# Minibinder design against a DinB family protein

The target is a DinB family protein from Chengkuizengella.

Target sequence: MKKDLVNELLQLNDWVLNLNRLEKETIYQPTAKDKWSIAEIISHLMFWDRYILEERMPFMVPNVSLKSNINVNEMNSKASEYSHSNPFDEIIDNLIDFRQKIVSILEQKTEKELYSNFKINDTELDLISYFNGTVVHDRHHMKQIDNFLNS

Starting binder: MSKKTKKEIRKELLKMIDDGLADDDKSPFEIFVELINLSDYLKKVGLEDIFKEFRKRVKEHEKREAKQ

All structures and binding outcomes here are computed predictions, not measurements.

## The central helix and the loop before it

The first variant changes the binder's proline 28 to leucine, phenylalanine 29 to leucine, glutamate 30 to lysine and glutamate 34 to glutamine. On the target, the proline grazes Val136, the phenylalanine rests against Trp48, Ile52 and His137, and both glutamates touch Val72. Binder Glu30 also hydrogen-bonds to target His44. Predicted binding is much weaker, so the starting design remains the baseline. No reliable pose emerges, though losing the ring or reversing a charge may be responsible.

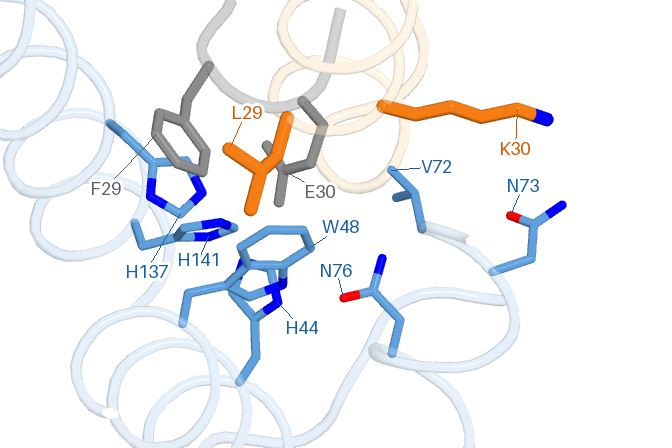
Phenylalanine 29 to leucine and glutamate 30 to lysine, with old side chains gray, new ones orange, and target residues including His44 and Trp48 blue. Throughout, dashed lines are the polar contacts of just the one model drawn; the text follows the consensus of the predictions, so the two can differ.

Next come lysine 26 to histidine and glutamate 30 to tyrosine. The lysine's backbone hydrogen-bonds to target His140, and the glutamate to target His44. Predicted affinity falls sharply, and the binder's placement is uncertain. Tyrosine may be too bulky here.

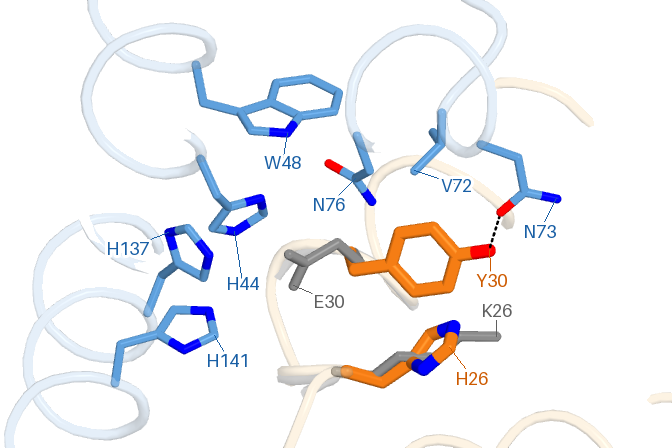
Glutamate 30 to tyrosine and lysine 26 to histidine, near target His44, Trp48 and Asn76.

Another variant combines aspartate 24 to serine, aspartate 25 to glutamine, lysine 43 to arginine and phenylalanine 51 to leucine. Both aspartates hydrogen-bond to target Gln144, the lysine forms a salt bridge with target Asp122, and the phenylalanine brushes target Thr123. The set is predicted to diminish binding greatly. Without a dependable pose, a disturbed loop is only one possible cause.

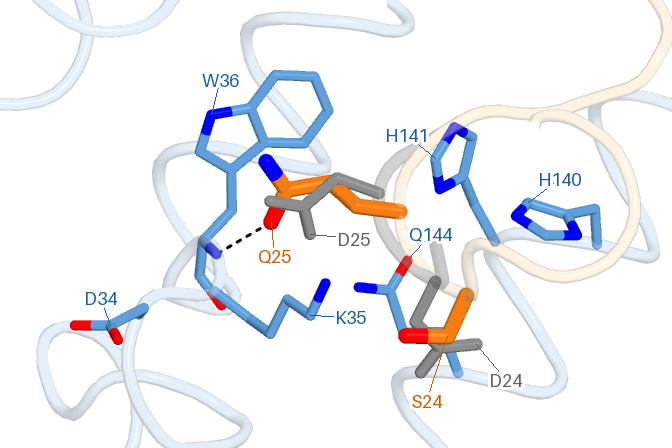
Aspartate 25 to glutamine and aspartate 24 to serine, beside target Lys35, Trp36 and Gln144.

Phenylalanine 29 to arginine replaces the ring lying against target Trp48 and Ile52, while alanine 66 to glutamate alters a marginal contact with target Lys143. Predicted binding is far weaker. The complex is poorly defined, plausibly because a charged group suits that hydrophobic patch badly.

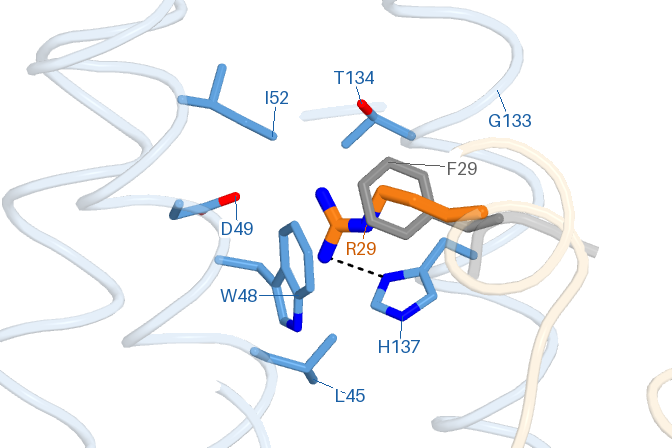
Phenylalanine 29 to arginine, facing target Trp48, Ile52 and His137.

Aspartate 23 to glutamate and aspartate 40 to tyrosine replace the salt-bridge partners of target Lys35 and Lys67, respectively. Predicted affinity falls steeply, with no trustworthy pose. The longer acid may misalign one bridge, and tyrosine lacks the charge for the other.

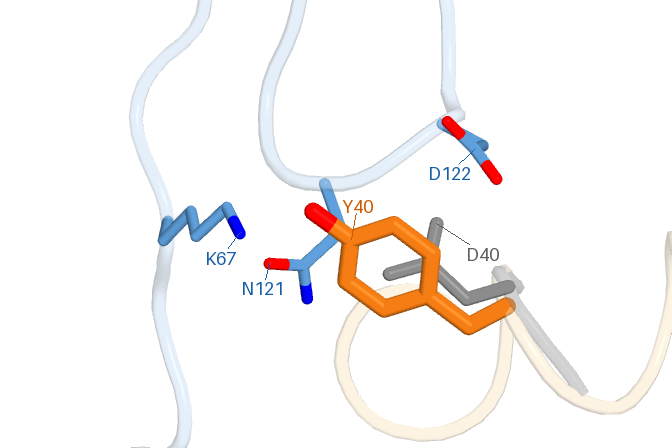
Aspartate 40 to tyrosine, near target Lys67, Asn121 and Asp122.

The next variant takes aspartate 24 to alanine, phenylalanine 29 to tryptophan, glutamate 30 to glutamine and isoleucine 36 to glutamate. On the target, the aspartate meets His140 and Gln144, the phenylalanine the Trp48 patch, the glutamate His44 and Val72, and the isoleucine Ile120, Asn121 and Thr123. Predicted binding is stronger, and this becomes the baseline.

Binder Trp29 keeps the old ring's contacts and reaches target Gly133, while Gln30 hydrogen-bonds to target Asn76 and Glu36 forms a salt bridge with target Arg56. Binder Ala24 retains the backbone bond to target His140. Broader packing and new polar partners probably help, although no swap can be credited alone.

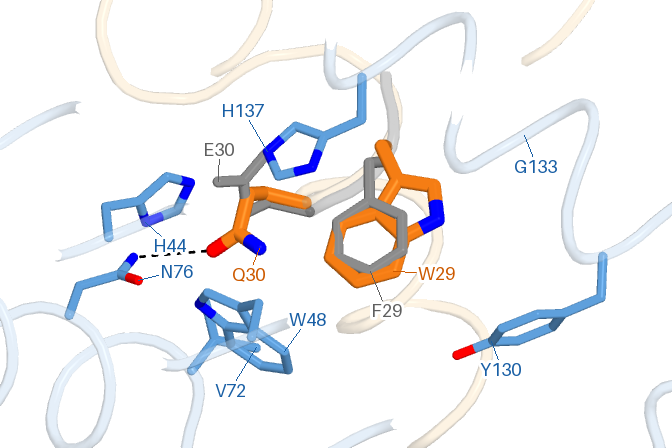
Phenylalanine 29 to tryptophan and glutamate 30 to glutamine, among target Trp48, Asn76 and Gly133.

Aspartate 25 to asparagine alters a residue touching target Lys35, Trp36 and Gln144, and tryptophan 29 to phenylalanine shrinks the ring on target Trp48. Together they are predicted to diminish binding substantially. The asparagine loses the hydrogen bond to target Gln144, and the phenylalanine touches target Tyr130 instead of Gly133. Either difference could matter.

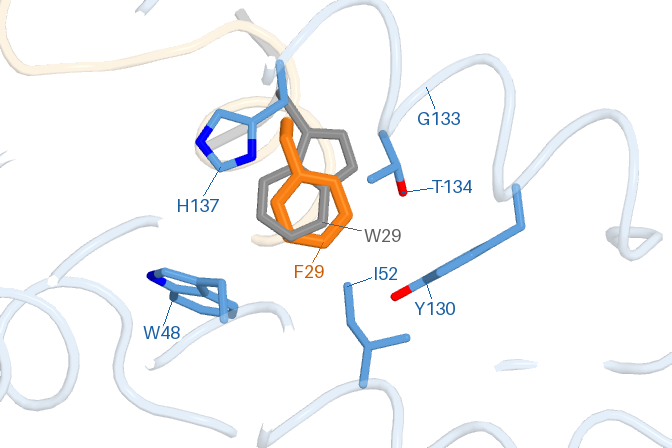
Tryptophan 29 to phenylalanine, against target Trp48, Tyr130 and Gly133.

## The flanks and their polar contacts

Leucine 38 to glutamine and arginine 64 to lysine involve residues with no persistent target contact. Predicted affinity rises, and both swaps are carried forward. Neither new residue engages the target, but binder Gln30 now touches target Val72, and binder Glu36 and Phe51 settle against target Thr123. The effect seems indirect.

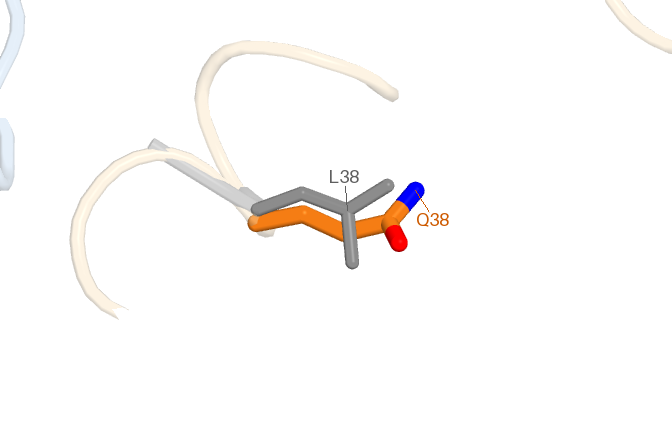
Leucine 38 to glutamine, with no target residue close enough to draw.

Aspartate 25 to isoleucine is paired with aspartate 40 to histidine. The first aspartate hydrogen-bonds to target Trp36 and Gln144, while the second pairs with target Lys67 and bonds to the backbone of target Asp122. Predicted binding is much weaker. No clear pose results, perhaps because isoleucine's side chain cannot supply the loop's hydrogen bonds.

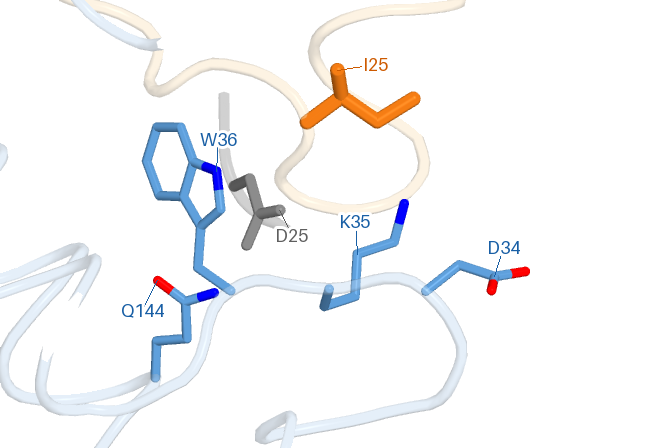
Aspartate 25 to isoleucine, laid onto the baseline pose near target Lys35, Trp36 and Gln144.

The following variant changes serine 2 to lysine, aspartate 25 to asparagine, lysine 26 to glutamine and glutamine 30 to glutamate. The serine has no stable target partner. The aspartate bonds to target Trp36 and Gln144, the lysine to target Asn73 and His140, and the glutamine to target Asn76. Predicted affinity falls a long way. Binder Glu30 bonds to target His44 and Asn76, but Gln26 only skims target His140 and Asn25 again misses target Gln144. The repeated loss suggests that aspartate matters at binder position 25.

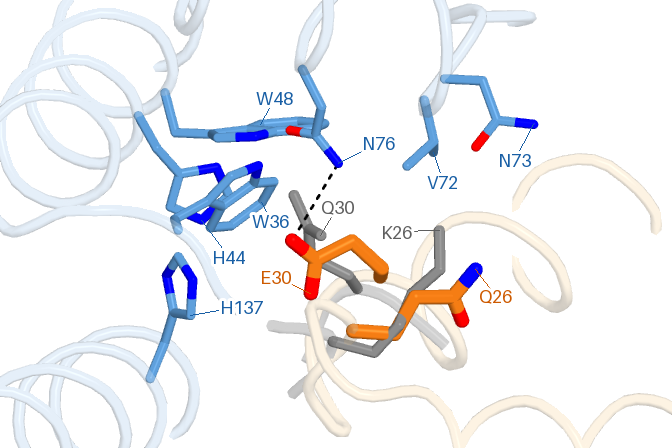
Glutamine 30 to glutamate and lysine 26 to glutamine, near target His44, Asn73 and Asn76.

Lysine 43 to methionine replaces the salt-bridge partner of target Asp122, and arginine 55 to aspartate changes a residue without regular target contact. The pair is predicted to boost binding and joins the baseline. The methionine still lies against target Asp122, without the bridge, and binder Asp40 loses its bridge to target Lys67. Meanwhile, binder Ser27 gains a hydrogen bond to target His137 and Pro28 rests on target Val136. A small shift in seating may outweigh the lost charge pairs.

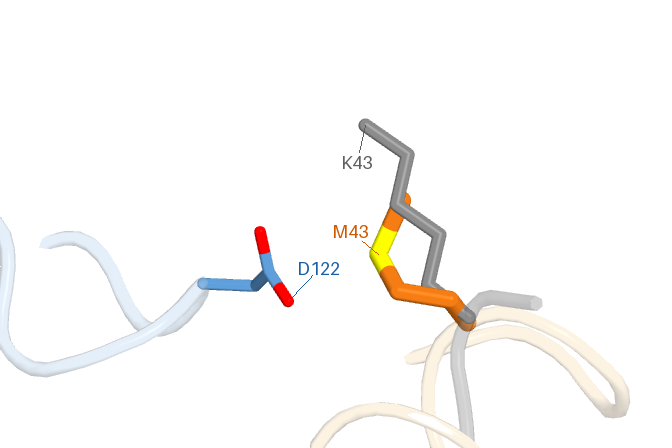
Lysine 43 to methionine, beside target Asp122.

## The central helix and the target's Arg56 and Lys143

Glutamate 36 to tyrosine and glutamate 65 to arginine replace the acids paired with target Arg56 and Lys143, respectively. Predicted binding is far weaker, and the pose is unresolved. Neither replacement can preserve its salt bridge, which is a likely cause.

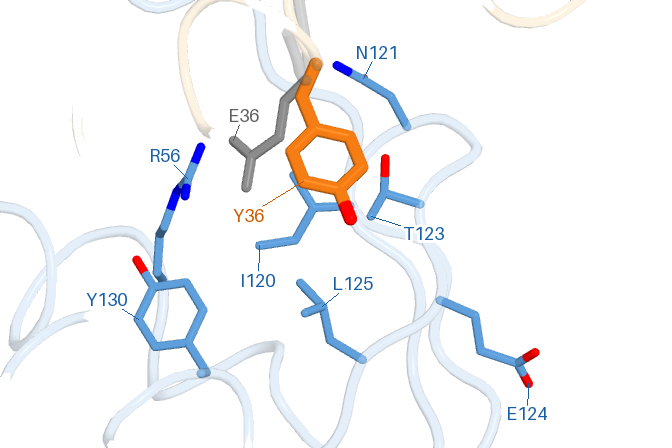
Glutamate 36 to tyrosine, overlaid on the baseline pose near target Arg56, Ile120 and Asn121.

Glutamine 30 to arginine comes with glutamate 36 to aspartate. On the target, the glutamine sits among His44, Trp48 and His137 and bonds to Asn76, while the glutamate reaches Arg56. Predicted affinity falls heavily, leaving no convincing pose. Arginine may crowd its site, and aspartate may be too short for the bridge.

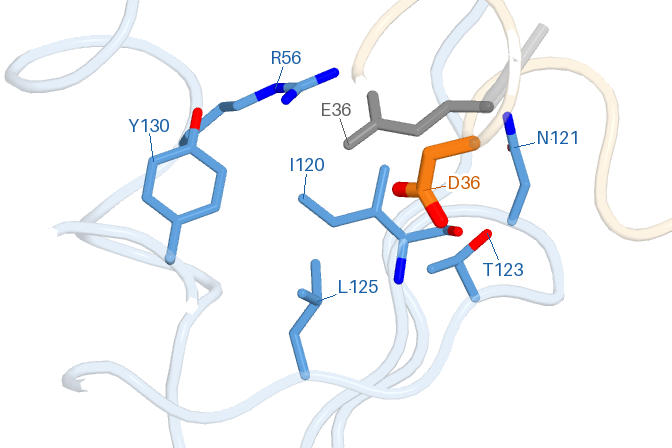
Glutamate 36 to aspartate, placed on the baseline pose beside target Arg56 and Ile120.

A broader variant changes tryptophan 29 to lysine, phenylalanine 32 to leucine, valine 33 to arginine and methionine 43 to arginine. On the target, the tryptophan and valine share Trp48, the phenylalanine covers Thr123 and Leu125, and the methionine touches Asp122. These swaps are predicted to diminish binding severely. The binder has no settled placement, probably because charges now interrupt its hydrophobic face.

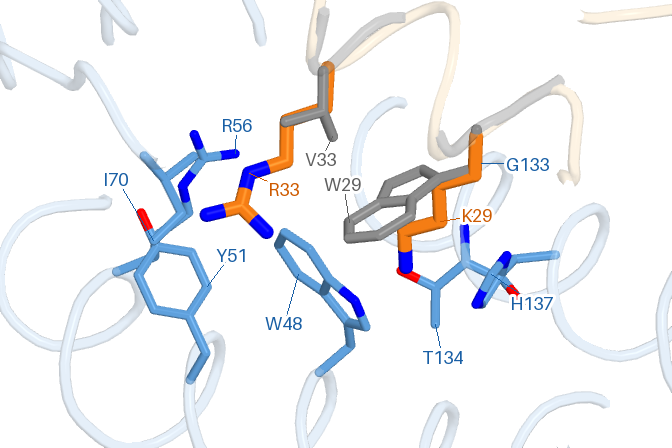
Tryptophan 29 to lysine and valine 33 to arginine, superimposed on the baseline pose near target Trp48, Arg56 and His137.

Glutamate 34 to histidine and glutamate 36 to leucine replace the residues contacting target Val72 and Arg56, respectively. Predicted binding is much weaker, with no reliable structure to inspect. Leucine's inability to form the salt bridge may contribute.

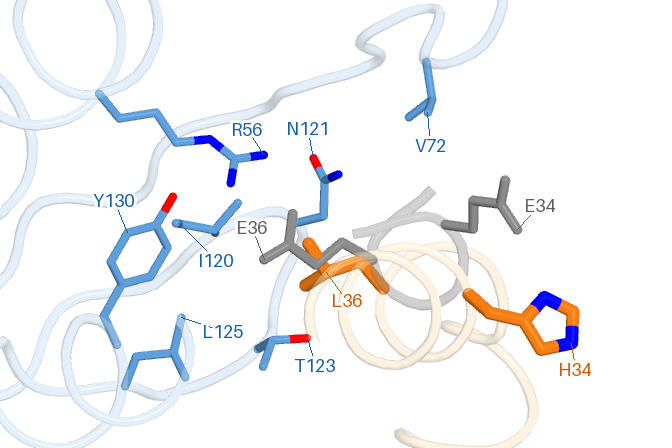
Glutamate 36 to leucine and glutamate 34 to histidine, near target Arg56, Val72 and Ile120.

Lysine 26 to valine alters a residue that by now only grazes target His140, and glutamate 65 to aspartate shortens the partner of target Lys143. Predicted affinity rises, making this the baseline. The valine's backbone hydrogen-bonds to target His140, and the aspartate keeps the salt bridge. Binder Trp29 also reaches target Thr134, and Ser39 touches target Asn121. The branched valine may steady the loop, though its effect is not isolated.

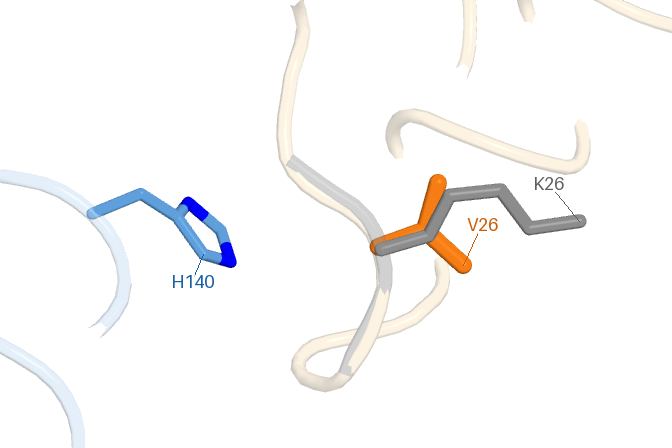
Lysine 26 to valine, beside target His140.

Glutamate 36 to threonine and leucine 47 to isoleucine change the partner of target Arg56 and Ile120 and a residue resting on target Asp122. Predicted binding is far weaker, so neither is kept. The isoleucine maintains its contact. The threonine keeps the backbone bond to target Asn121 and touches target Thr123, but gives up the other two partners. The missing salt bridge is a plausible explanation.

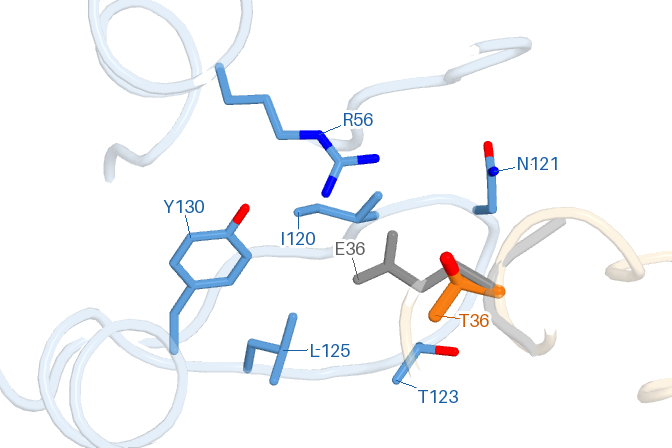
Glutamate 36 to threonine, among target Arg56, Asn121 and Thr123.

## The whole interface

The best design is the variant that introduces lysine 26 to valine and glutamate 65 to aspartate. It also inherits Ala24, Trp29, Gln30, Glu36, Gln38, Met43, Asp55 and Lys64. Its predicted binding is far stronger than the starting design's, and its interface is modelled with confidence.

Final binder: MSKKTKKEIRKELLKMIDDGLADADVSPWQIFVELENQSDYLMKVGLEDIFKEFDKRVKEHEKKDAKQ

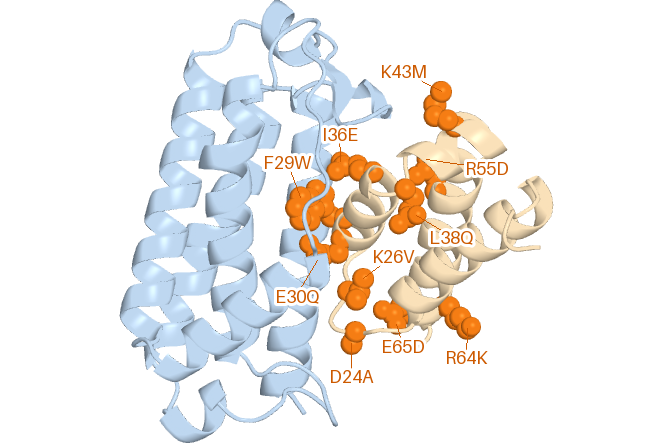
The final complex, with the target pale blue, the binder pale orange and side chains that differ from the start as orange spheres.

The predictions favor a hydrophobic face on the binder's central helix: a large aromatic at 29 and valine at 33 against target Trp48, with phenylalanine at 32 over target Leu125. Around that face, they favor glutamine at 30 to hydrogen-bond with target Asn76, and glutamate at 36, with the charge and reach to pair with target Arg56.

In the binder's loop, the preferred pattern is aspartate at 25 for target Trp36 and Gln144, with backbone bonds from 24 and 26 to target His140. Acids at binder positions 23 and 65 complement target Lys35 and Lys143, whereas position 43 need not be charged.

The predictions disfavor variants that put positive charge at binder positions 29, 30 or 33, or that replace binder Asp25 or Glu36. Because every variant combines swaps, these preferences remain inferences about individual positions.